Our target is a bacterial 4-carboxymuconolactone decarboxylase, with this sequence: MAYDADEKTLTAGMQVVEKLGLLAKANPALSDDLRMHTVTALFGTIWTREGLELQERSLITLASLISLNREHELRLHFRGARNLGISKAKIEEVILHLAHYSGWPTAVTANTVLTEVWDEMDGES

We start from this 63-residue minibinder: MTEKEQVRNLYRVLRRIAKRGPFSPETVRDLLEIFLRMLEKRGDDPEVIADARELLEEVERRQ

Modelled complex:
Amino acid sequence: MAYDADEKTLTAGMQVVEKLGLLAKANPALSDDLRMHTVTALFGTIWTREGLELQERSLITLASLISLNREHELRLHFRGARNLGISKAKIEEVILHLAHYSGWPTAVTANTVLTEVWDEMDGES
Amino acid sequence: MTEKEQVRNLYRVLRRIAKRGPFSPETVRDLLEIFLRMLEKRGDDPEVIADARELLEEVERRQ
Repeated sequence: MAYDADEKTLTAGMQVVEKLGLLAKANPALSDDLRMHTVTALFGTIWTREGLELQERSLITLASLISLNREHELRLHFRGARNLGISKAKIEEVILHLAHYSGWPTAVTANTVLTEVWDEMDGES
Repeated sequence: MTEKEQVRNLYRVLRRIAKRGPFSPETVRDLLEIFLRMLEKRGDDPEVIADARELLEEVERRQ
């Protein structure tokens, strides 16, 4: 599946990766096979489906990562969300919502990471 | 089609995109580095590996 992608799928996956700006902050510990499955399968075939907008997919991804307390991937996707034009205020609403479904300590951690990522990105401009 | 053949075919697609495409040199370089390592690990044809190395150097010169 991951390596049977055609030109359309690879191109689409590369487009999503560029829009999210993930390459500059990609986790260097990931195996090459896992990185290519991410580009071709995840970004090339799921994130490209018409049923949800890119921003909606980003918010769902954030909700999952926040609720599972996956801080490394959460940092990447907070950057991706900002690159897609999602405001800090909207992400703060997601965090507040999830405090009531996924627990208060989870929300506190997510908000801490959000602030760190936003400060880091502000320092880059 | 074997996984080796699939990776080789996907490299050829990436090569075409890298030579024509709208993507930043950084994006193309990062994917080429991944493909080159994958080709080398799988013991692919030396001609394909040499082609991938030459393309990577070409892309790096664009930066």

The site is mostly helical. On the target, Tyr3, Leu10, Met14 and Met36 offer nonpolar surface, bordered by acidic Glu7, Glu18, Asp32 and Asp33. The binder meets it with its first two helices and their connecting loop. Every structure and effect here is computed, and none has been confirmed by experiment. At each step we make replacements in the binder and compare the result with the baseline, the best design so far.

## Step 1: positions 23 and 34

Per the model, p.Phe23His+p.Ile34Lys probably impairs recognition, and the complex cannot be placed reliably. The binder's Phe23, in the loop, had covered target Thr11, Met14, Gln15 and Glu18. Its Ile34, in helix 2, lay against target Asp32, Arg35 and Met36. Making these nonpolar contacts polar may be the cost, so we keep the starting design.

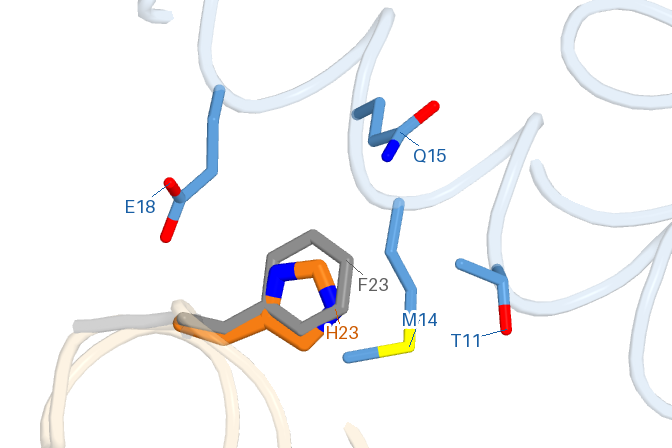
Here p.Phe23His is overlaid on the baseline pose by target Thr11, Met14, Gln15 and Glu18, with the old side chain gray, the new orange and the target blue. Only one of the repeated predictions is pictured each time, with dashes for its possible hydrogen bonds; a bond that most other predictions lack is treated as absent in the text.

## Step 2: positions 7 and 34

In the p.Val7Ile+p.Ile34Leu variant, the predicted bond with the target is stronger. Both keep their partners: target Tyr3 for position 7, and target Asp32, Arg35 and Met36 for position 34. Elsewhere, binder Gln6 gains a hydrogen bond to the target's Tyr3 backbone. A better nonpolar fit is plausible, and this pair enters the baseline.

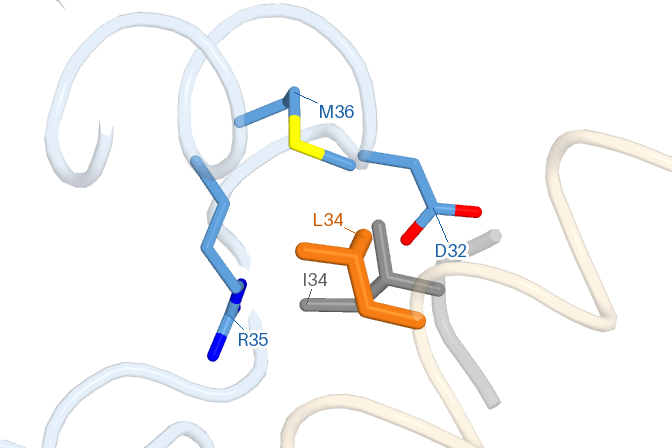
We see p.Ile34Leu beside target Asp32, Arg35 and Met36.

## Step 3: positions 23 and 37

For p.Phe23Ile+p.Arg37Lys, the computed effect on binding is unfavorable. Lysine preserves the salt bridge to target Asp32, but isoleucine loses target Thr11 and Glu18. That suggests the loop benefits from a broad ring. We keep neither replacement.

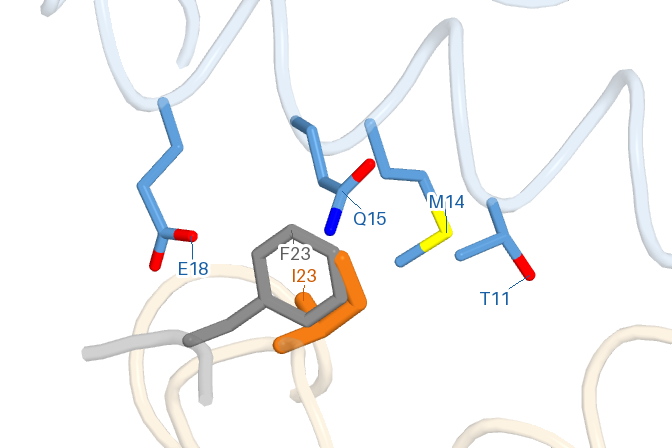
This is p.Phe23Ile with target Thr11, Met14, Gln15 and Glu18.

## Step 4: positions 13 and 35

With p.Val13Ile+p.Phe35Tyr, the binder's modelled hold loosens. Ile13, in helix 1, adds target Asp6 to its neighbors, but Tyr35 gives up phenylalanine's contact with target Met36. The added hydroxyl may suit that nonpolar spot poorly. The baseline stands.

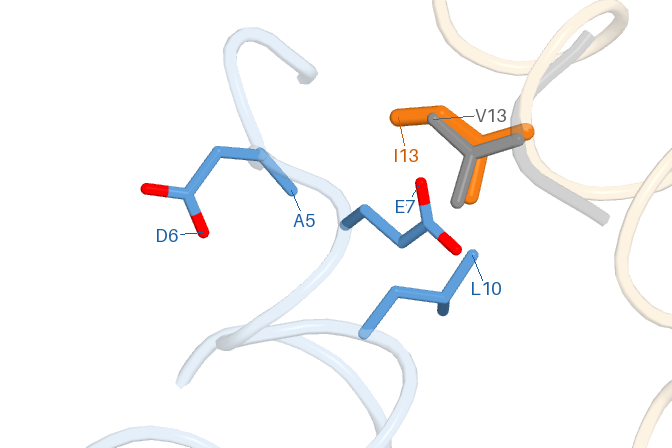
Target Ala5, Asp6, Glu7 and Leu10 surround p.Val13Ile.

## Step 5: positions 3 and 35

The model suggests that p.Glu3Tyr+p.Phe35Tyr probably impairs recognition. Removing the binder's Glu3 takes a negative charge away from target Asp33, which ought to help. Yet position 35 again loses target Met36, so suspicion falls on the shared replacement. We drop both.

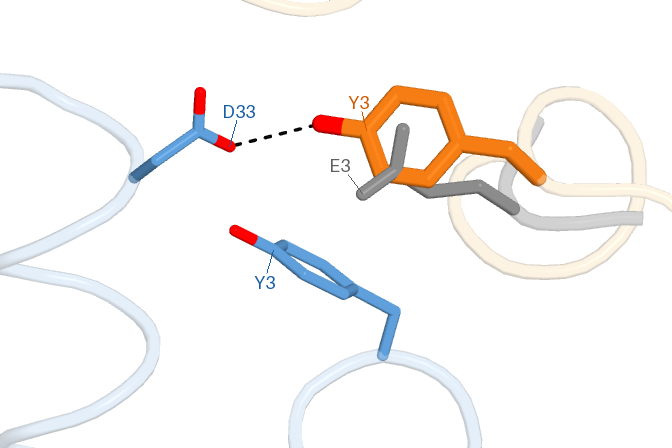
Here p.Glu3Tyr appears with target Tyr3 and Asp33.

## Step 6: positions 6 and 31

The p.Gln6Gly+p.Leu31Lys variant is predicted to bind far more weakly, with no dependable placement. Glycine cannot make the side-chain hydrogen bond to target Tyr3, and it tends to destabilize helices. Lysine brings charge to where leucine met target Met14 and Val39. Either could be costly, and neither stays.

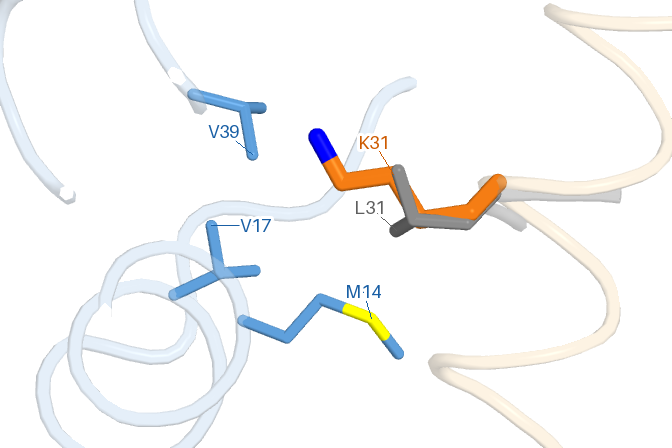
We overlay p.Leu31Lys on the baseline pose near target Met14, Val17 and Val39.

## Step 7: positions 16 and 30

For p.Arg16Tyr+p.Asp30Leu, the predicted effect is strongly unfavorable, and the binder's position becomes uncertain. Its Arg16 had formed a salt bridge with target Glu7, and its Asp30 a hydrogen bond with the backbone of target Ala24. Tyrosine lacks the charge and leucine the polar atoms, which may explain the drop. We discard the pair.

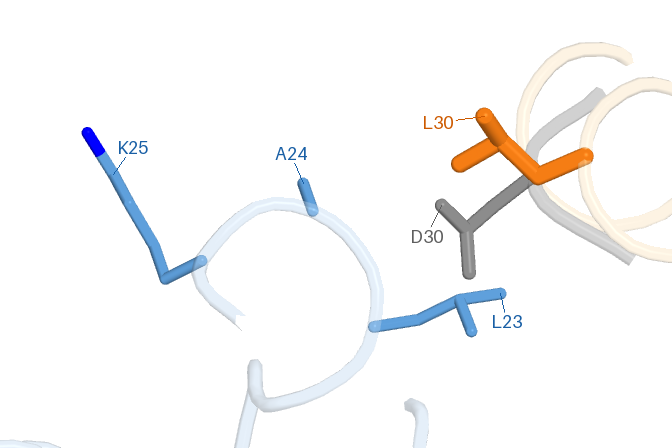
This view shows p.Asp30Leu with target Leu23, Ala24 and Lys25.

## Step 8: positions 26 and 42

With p.Glu26Asp+p.Arg42Ala, the computed hold is about unchanged. The shorter side chains, both in helix 2, lose salt bridges to target Lys25 and Asp33, respectively. Those bridges seem dispensable here, perhaps because water competes for them. The baseline stays.

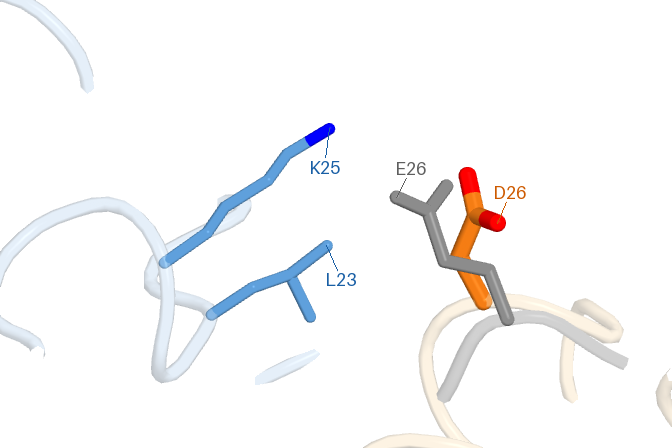
Target Leu23 and Lys25 accompany p.Glu26Asp.

## Step 9: positions 6 and 10

Per the model, p.Gln6Lys+p.Leu10Ile probably impairs recognition severely, leaving no trustworthy arrangement. Lysine removes the amide that bonded to target Tyr3. Isoleucine branches close to the backbone and may fit poorly where leucine met target Ala5 and Leu10. We reject both.

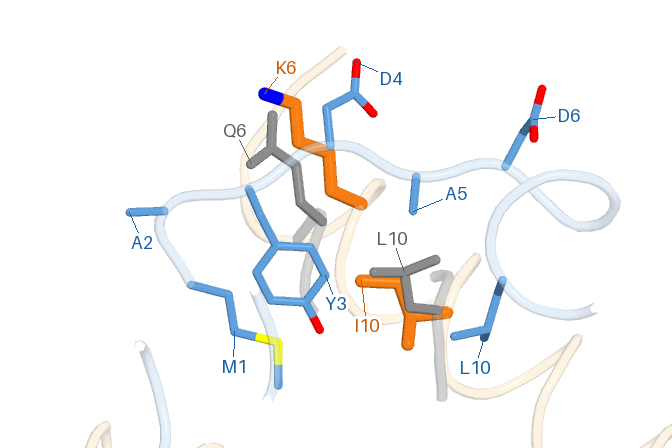
We see p.Gln6Lys+p.Leu10Ile with target Met1 through Asp6 and Leu10.

## Step 10: positions 10 and 13

In the p.Leu10Met+p.Val13Leu variant, the modelled bond is stronger. The binder's flexible Met10 keeps target Ala5 and Leu10 and also reaches target Tyr3. Its Leu13 trades target Leu10 for Asp6 while retaining Glu7. Longer reach may outweigh the loss of binder Gln6's hydrogen bond. This becomes the baseline.

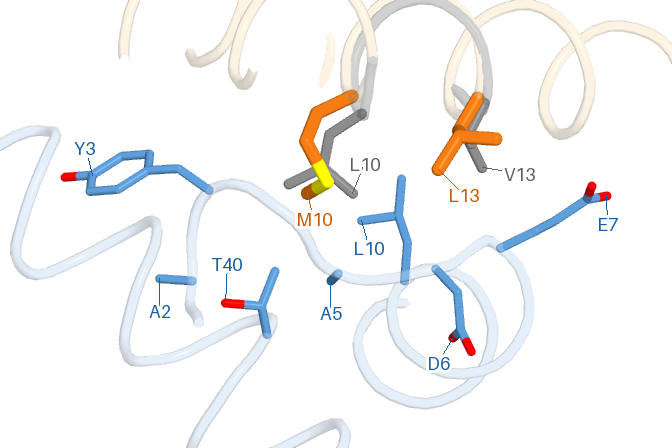
Here p.Leu10Met+p.Val13Leu faces target Tyr3, Ala5, Asp6, Glu7 and Leu10.

## Step 11: positions 7 and 37

For p.Ile7Tyr+p.Arg37His, the expected effect on binding is strongly unfavorable. Tyrosine adds contact with target Met1, but histidine turns the salt bridge to target Asp32 into a hydrogen bond. Binder Arg42 also loses its bridge to target Asp33. Weaker pairing with this acidic patch may contribute, and we keep the baseline.

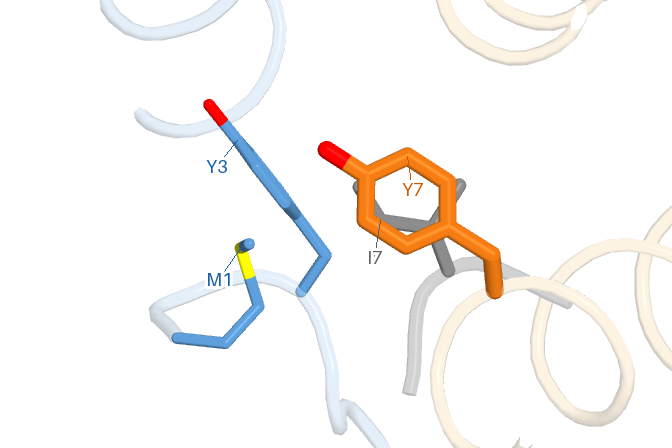
This is p.Ile7Tyr beside target Met1 and Tyr3.

## Step 12: positions 14 and 42

With p.Leu14Phe+p.Arg42Tyr, the predicted hold tightens. Phenylalanine stays against target Met14, and aromatic rings often pair well with methionine. Tyrosine hydrogen bonds to target Asp33, while binder Lys41 takes over the salt bridge. Binder Met10 shifts from target Leu10 to Met36. We cannot divide the credit, and both replacements go forward.

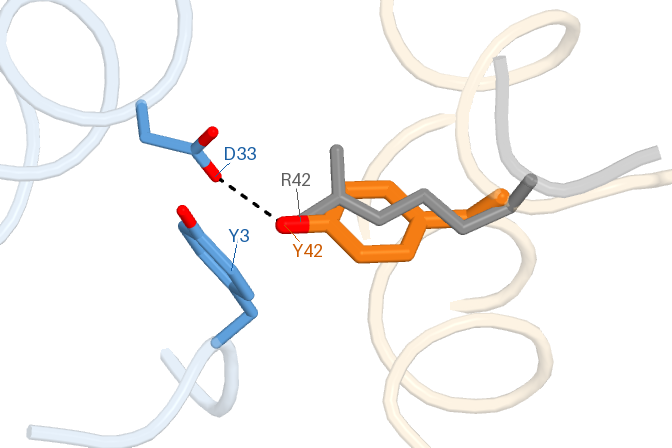
Target Tyr3 and Asp33 are drawn with p.Arg42Tyr.

## Step 13: positions 31 and 41

According to the model, p.Leu31Val+p.Lys41Glu probably impairs recognition. Valine still touches target Met14. Glutamate, however, forfeits the bridge to target Asp33 and puts negative charge near target Asp32, so repulsion is a likely contributor. Neither is retained.

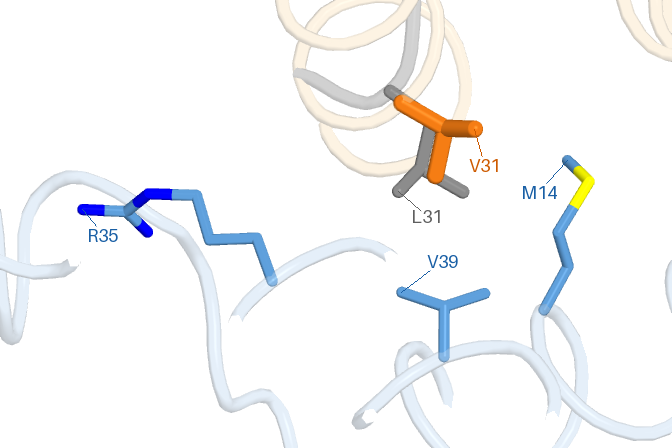
We see p.Leu31Val near target Met14, Arg35 and Val39.

## Step 14: positions 38 and 55

In the p.Met38Leu+p.Leu55Phe variant, predicted binding is far weaker, and the model finds no convincing complex. Binder Met38 had spanned target Tyr3, Asp32, Asp33 and Met36, which branched leucine may not manage. Position 55, in helix 3, had no lasting target contact, but extra bulk could disturb the fold. We drop both.

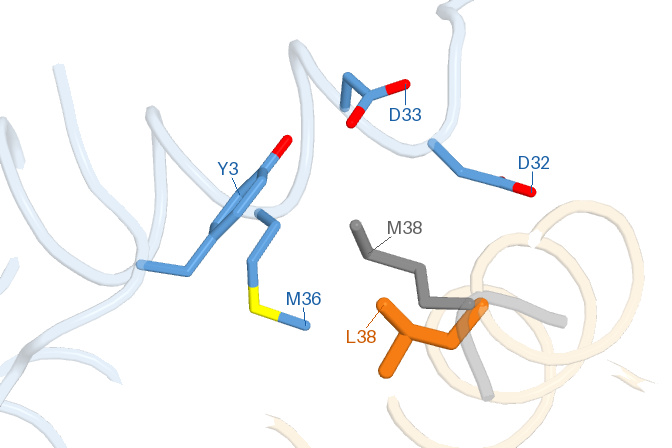
Here p.Met38Leu is laid over the baseline pose with target Tyr3, Asp32, Asp33 and Met36.

## Step 15: positions 6 and 14

For p.Gln6Tyr+p.Phe14Asp, the computed effect is strongly unfavorable, with no reliable placement. In this baseline, binder Gln6 again hydrogen bonds to target Tyr3, a geometry tyrosine is unlikely to copy. Aspartate puts charge against nonpolar target Met14, probably at a price. The baseline stands.

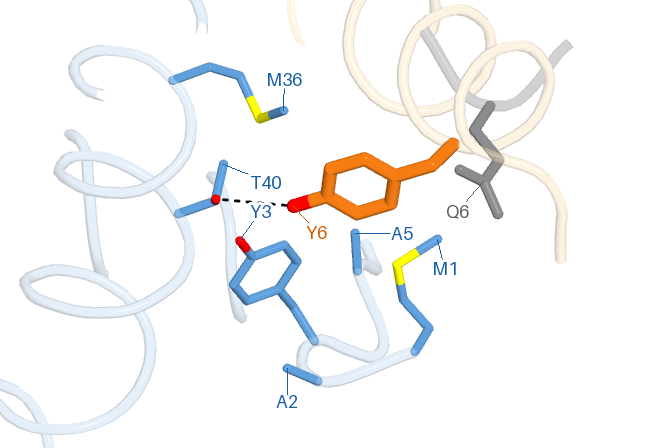
This view shows p.Gln6Tyr with target Met1, Ala2, Tyr3, Ala5, Met36 and Thr40.

## Step 16: positions 13 and 42

With p.Leu13Phe+p.Tyr42Ala, the modelled hold loosens. Phenylalanine keeps target Asp6 and Glu7, while alanine loses the hydrogen bond to target Asp33. Binder Met38 and Lys41 lose that aspartate too. Alanine was tolerated in step 8, so tyrosine may help organize its neighbors in a way arginine did not. We keep neither replacement.

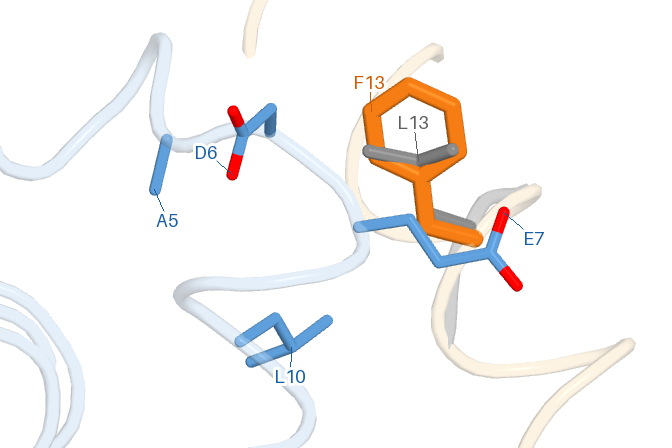
Target Ala5, Asp6, Glu7 and Leu10 frame p.Leu13Phe.

## Step 17: positions 6 and 23

Per the model, p.Gln6Met+p.Phe23His probably impairs recognition severely. Methionine only grazes target Tyr3 and loses the hydrogen bond. Histidine keeps target Met14 and Gln15 but exchanges Glu18 for Thr11. Both positions have featured in earlier setbacks, so either could be responsible. We discard the pair.

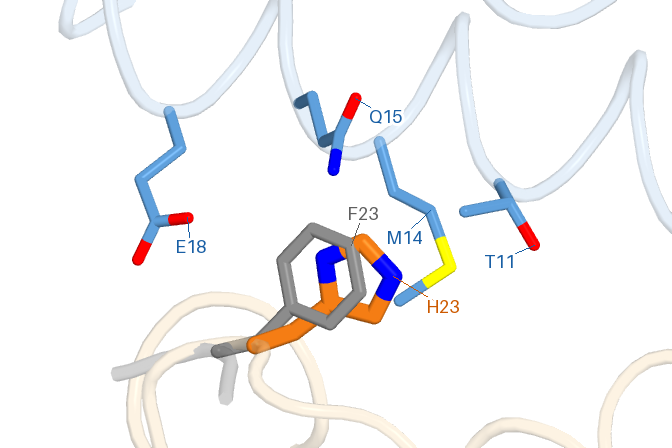
We see p.Phe23His against target Thr11, Met14, Gln15 and Glu18.

## Step 18: positions 31 and 34

The p.Leu31Met+p.Leu34Lys variant is expected to bind far more weakly, and its placement is uncertain. Methionine keeps nonpolar character where leucine met target Met14. Lysine, as in step 1, brings positive charge to a position beside target Arg35 and Met36, making it the likelier cause. Neither goes forward.

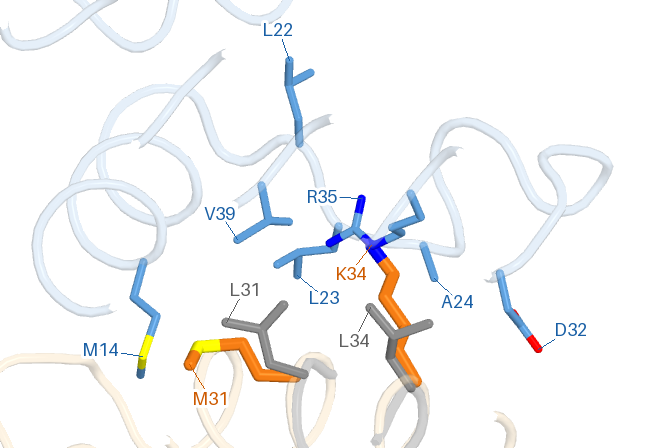
Here p.Leu31Met+p.Leu34Lys is overlaid on the baseline pose near target Met14, Leu23, Asp32, Arg35 and Val39.

## Step 19: positions 13 and 26

For p.Leu13Arg+p.Glu26Asn, the predicted effect is about neutral. Arginine keeps target Asp6, loses Glu7 and hydrogen bonds to the target's Ala5 backbone, perhaps an even trade. Position 26 only brushes target Leu23, before and after. The baseline stays.

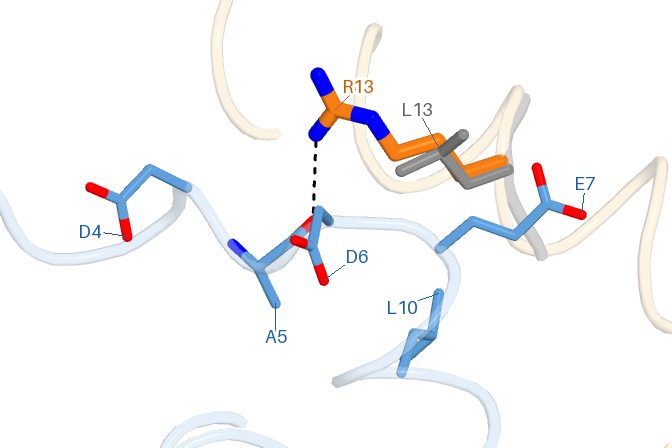
This is p.Leu13Arg with target Asp4, Ala5, Asp6, Glu7 and Leu10.

## The design and its target

The best design comes from step 12. It carries p.Val7Ile+p.Leu10Met+p.Val13Leu+p.Leu14Phe+p.Ile34Leu+p.Arg42Tyr and is predicted to bind far better than the start, with a confidently modelled interface.

Its sequence is: MTEKEQIRNMYRLFRRIAKRGPFSPETVRDLLELFLRMLEKYGDDPEVIADARELLEEVERRQ

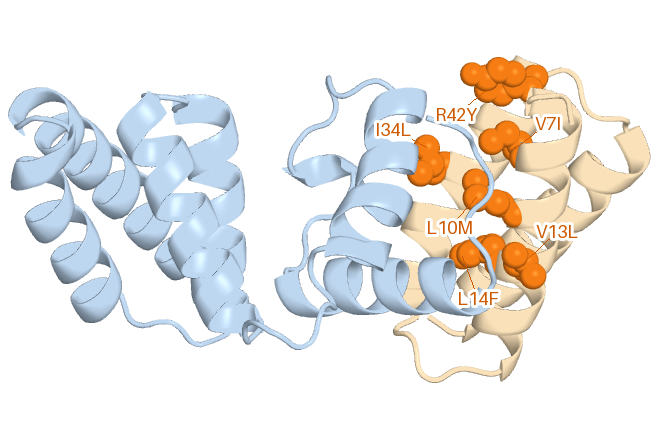
The whole complex shows the target in pale blue, the binder in pale orange and the changed side chains as orange spheres.

So what does this target want? Our replacements came in pairs, so individual assignments remain inferences. The predictions favor a nonpolar center: binder Ile7, Met10 and Met38 around target Tyr3; Phe14, Ile17, Phe23 and Leu31 around target Met14; and Leu34 and Phe35 against target Met36.

Around that center, they favor matched polar partners. Binder Gln6 bonds to the target's Tyr3 backbone, and binder Asp30 to its Ala24 backbone. Binder Arg16 and Arg20 pair with target Glu7, and Ser24 and Thr27 with target Glu18. Binder Arg37, Lys41 and Tyr42 serve target Asp32 and Asp33. Positions 13 and 26 appear to allow some latitude.

The predictions argue against charge at binder positions 14, 31 and 34, an acid at 41 and tyrosine at 35. They also favor leaving the binder's Gln6 and Phe23 alone, since every variant altering either is predicted to bind more weakly.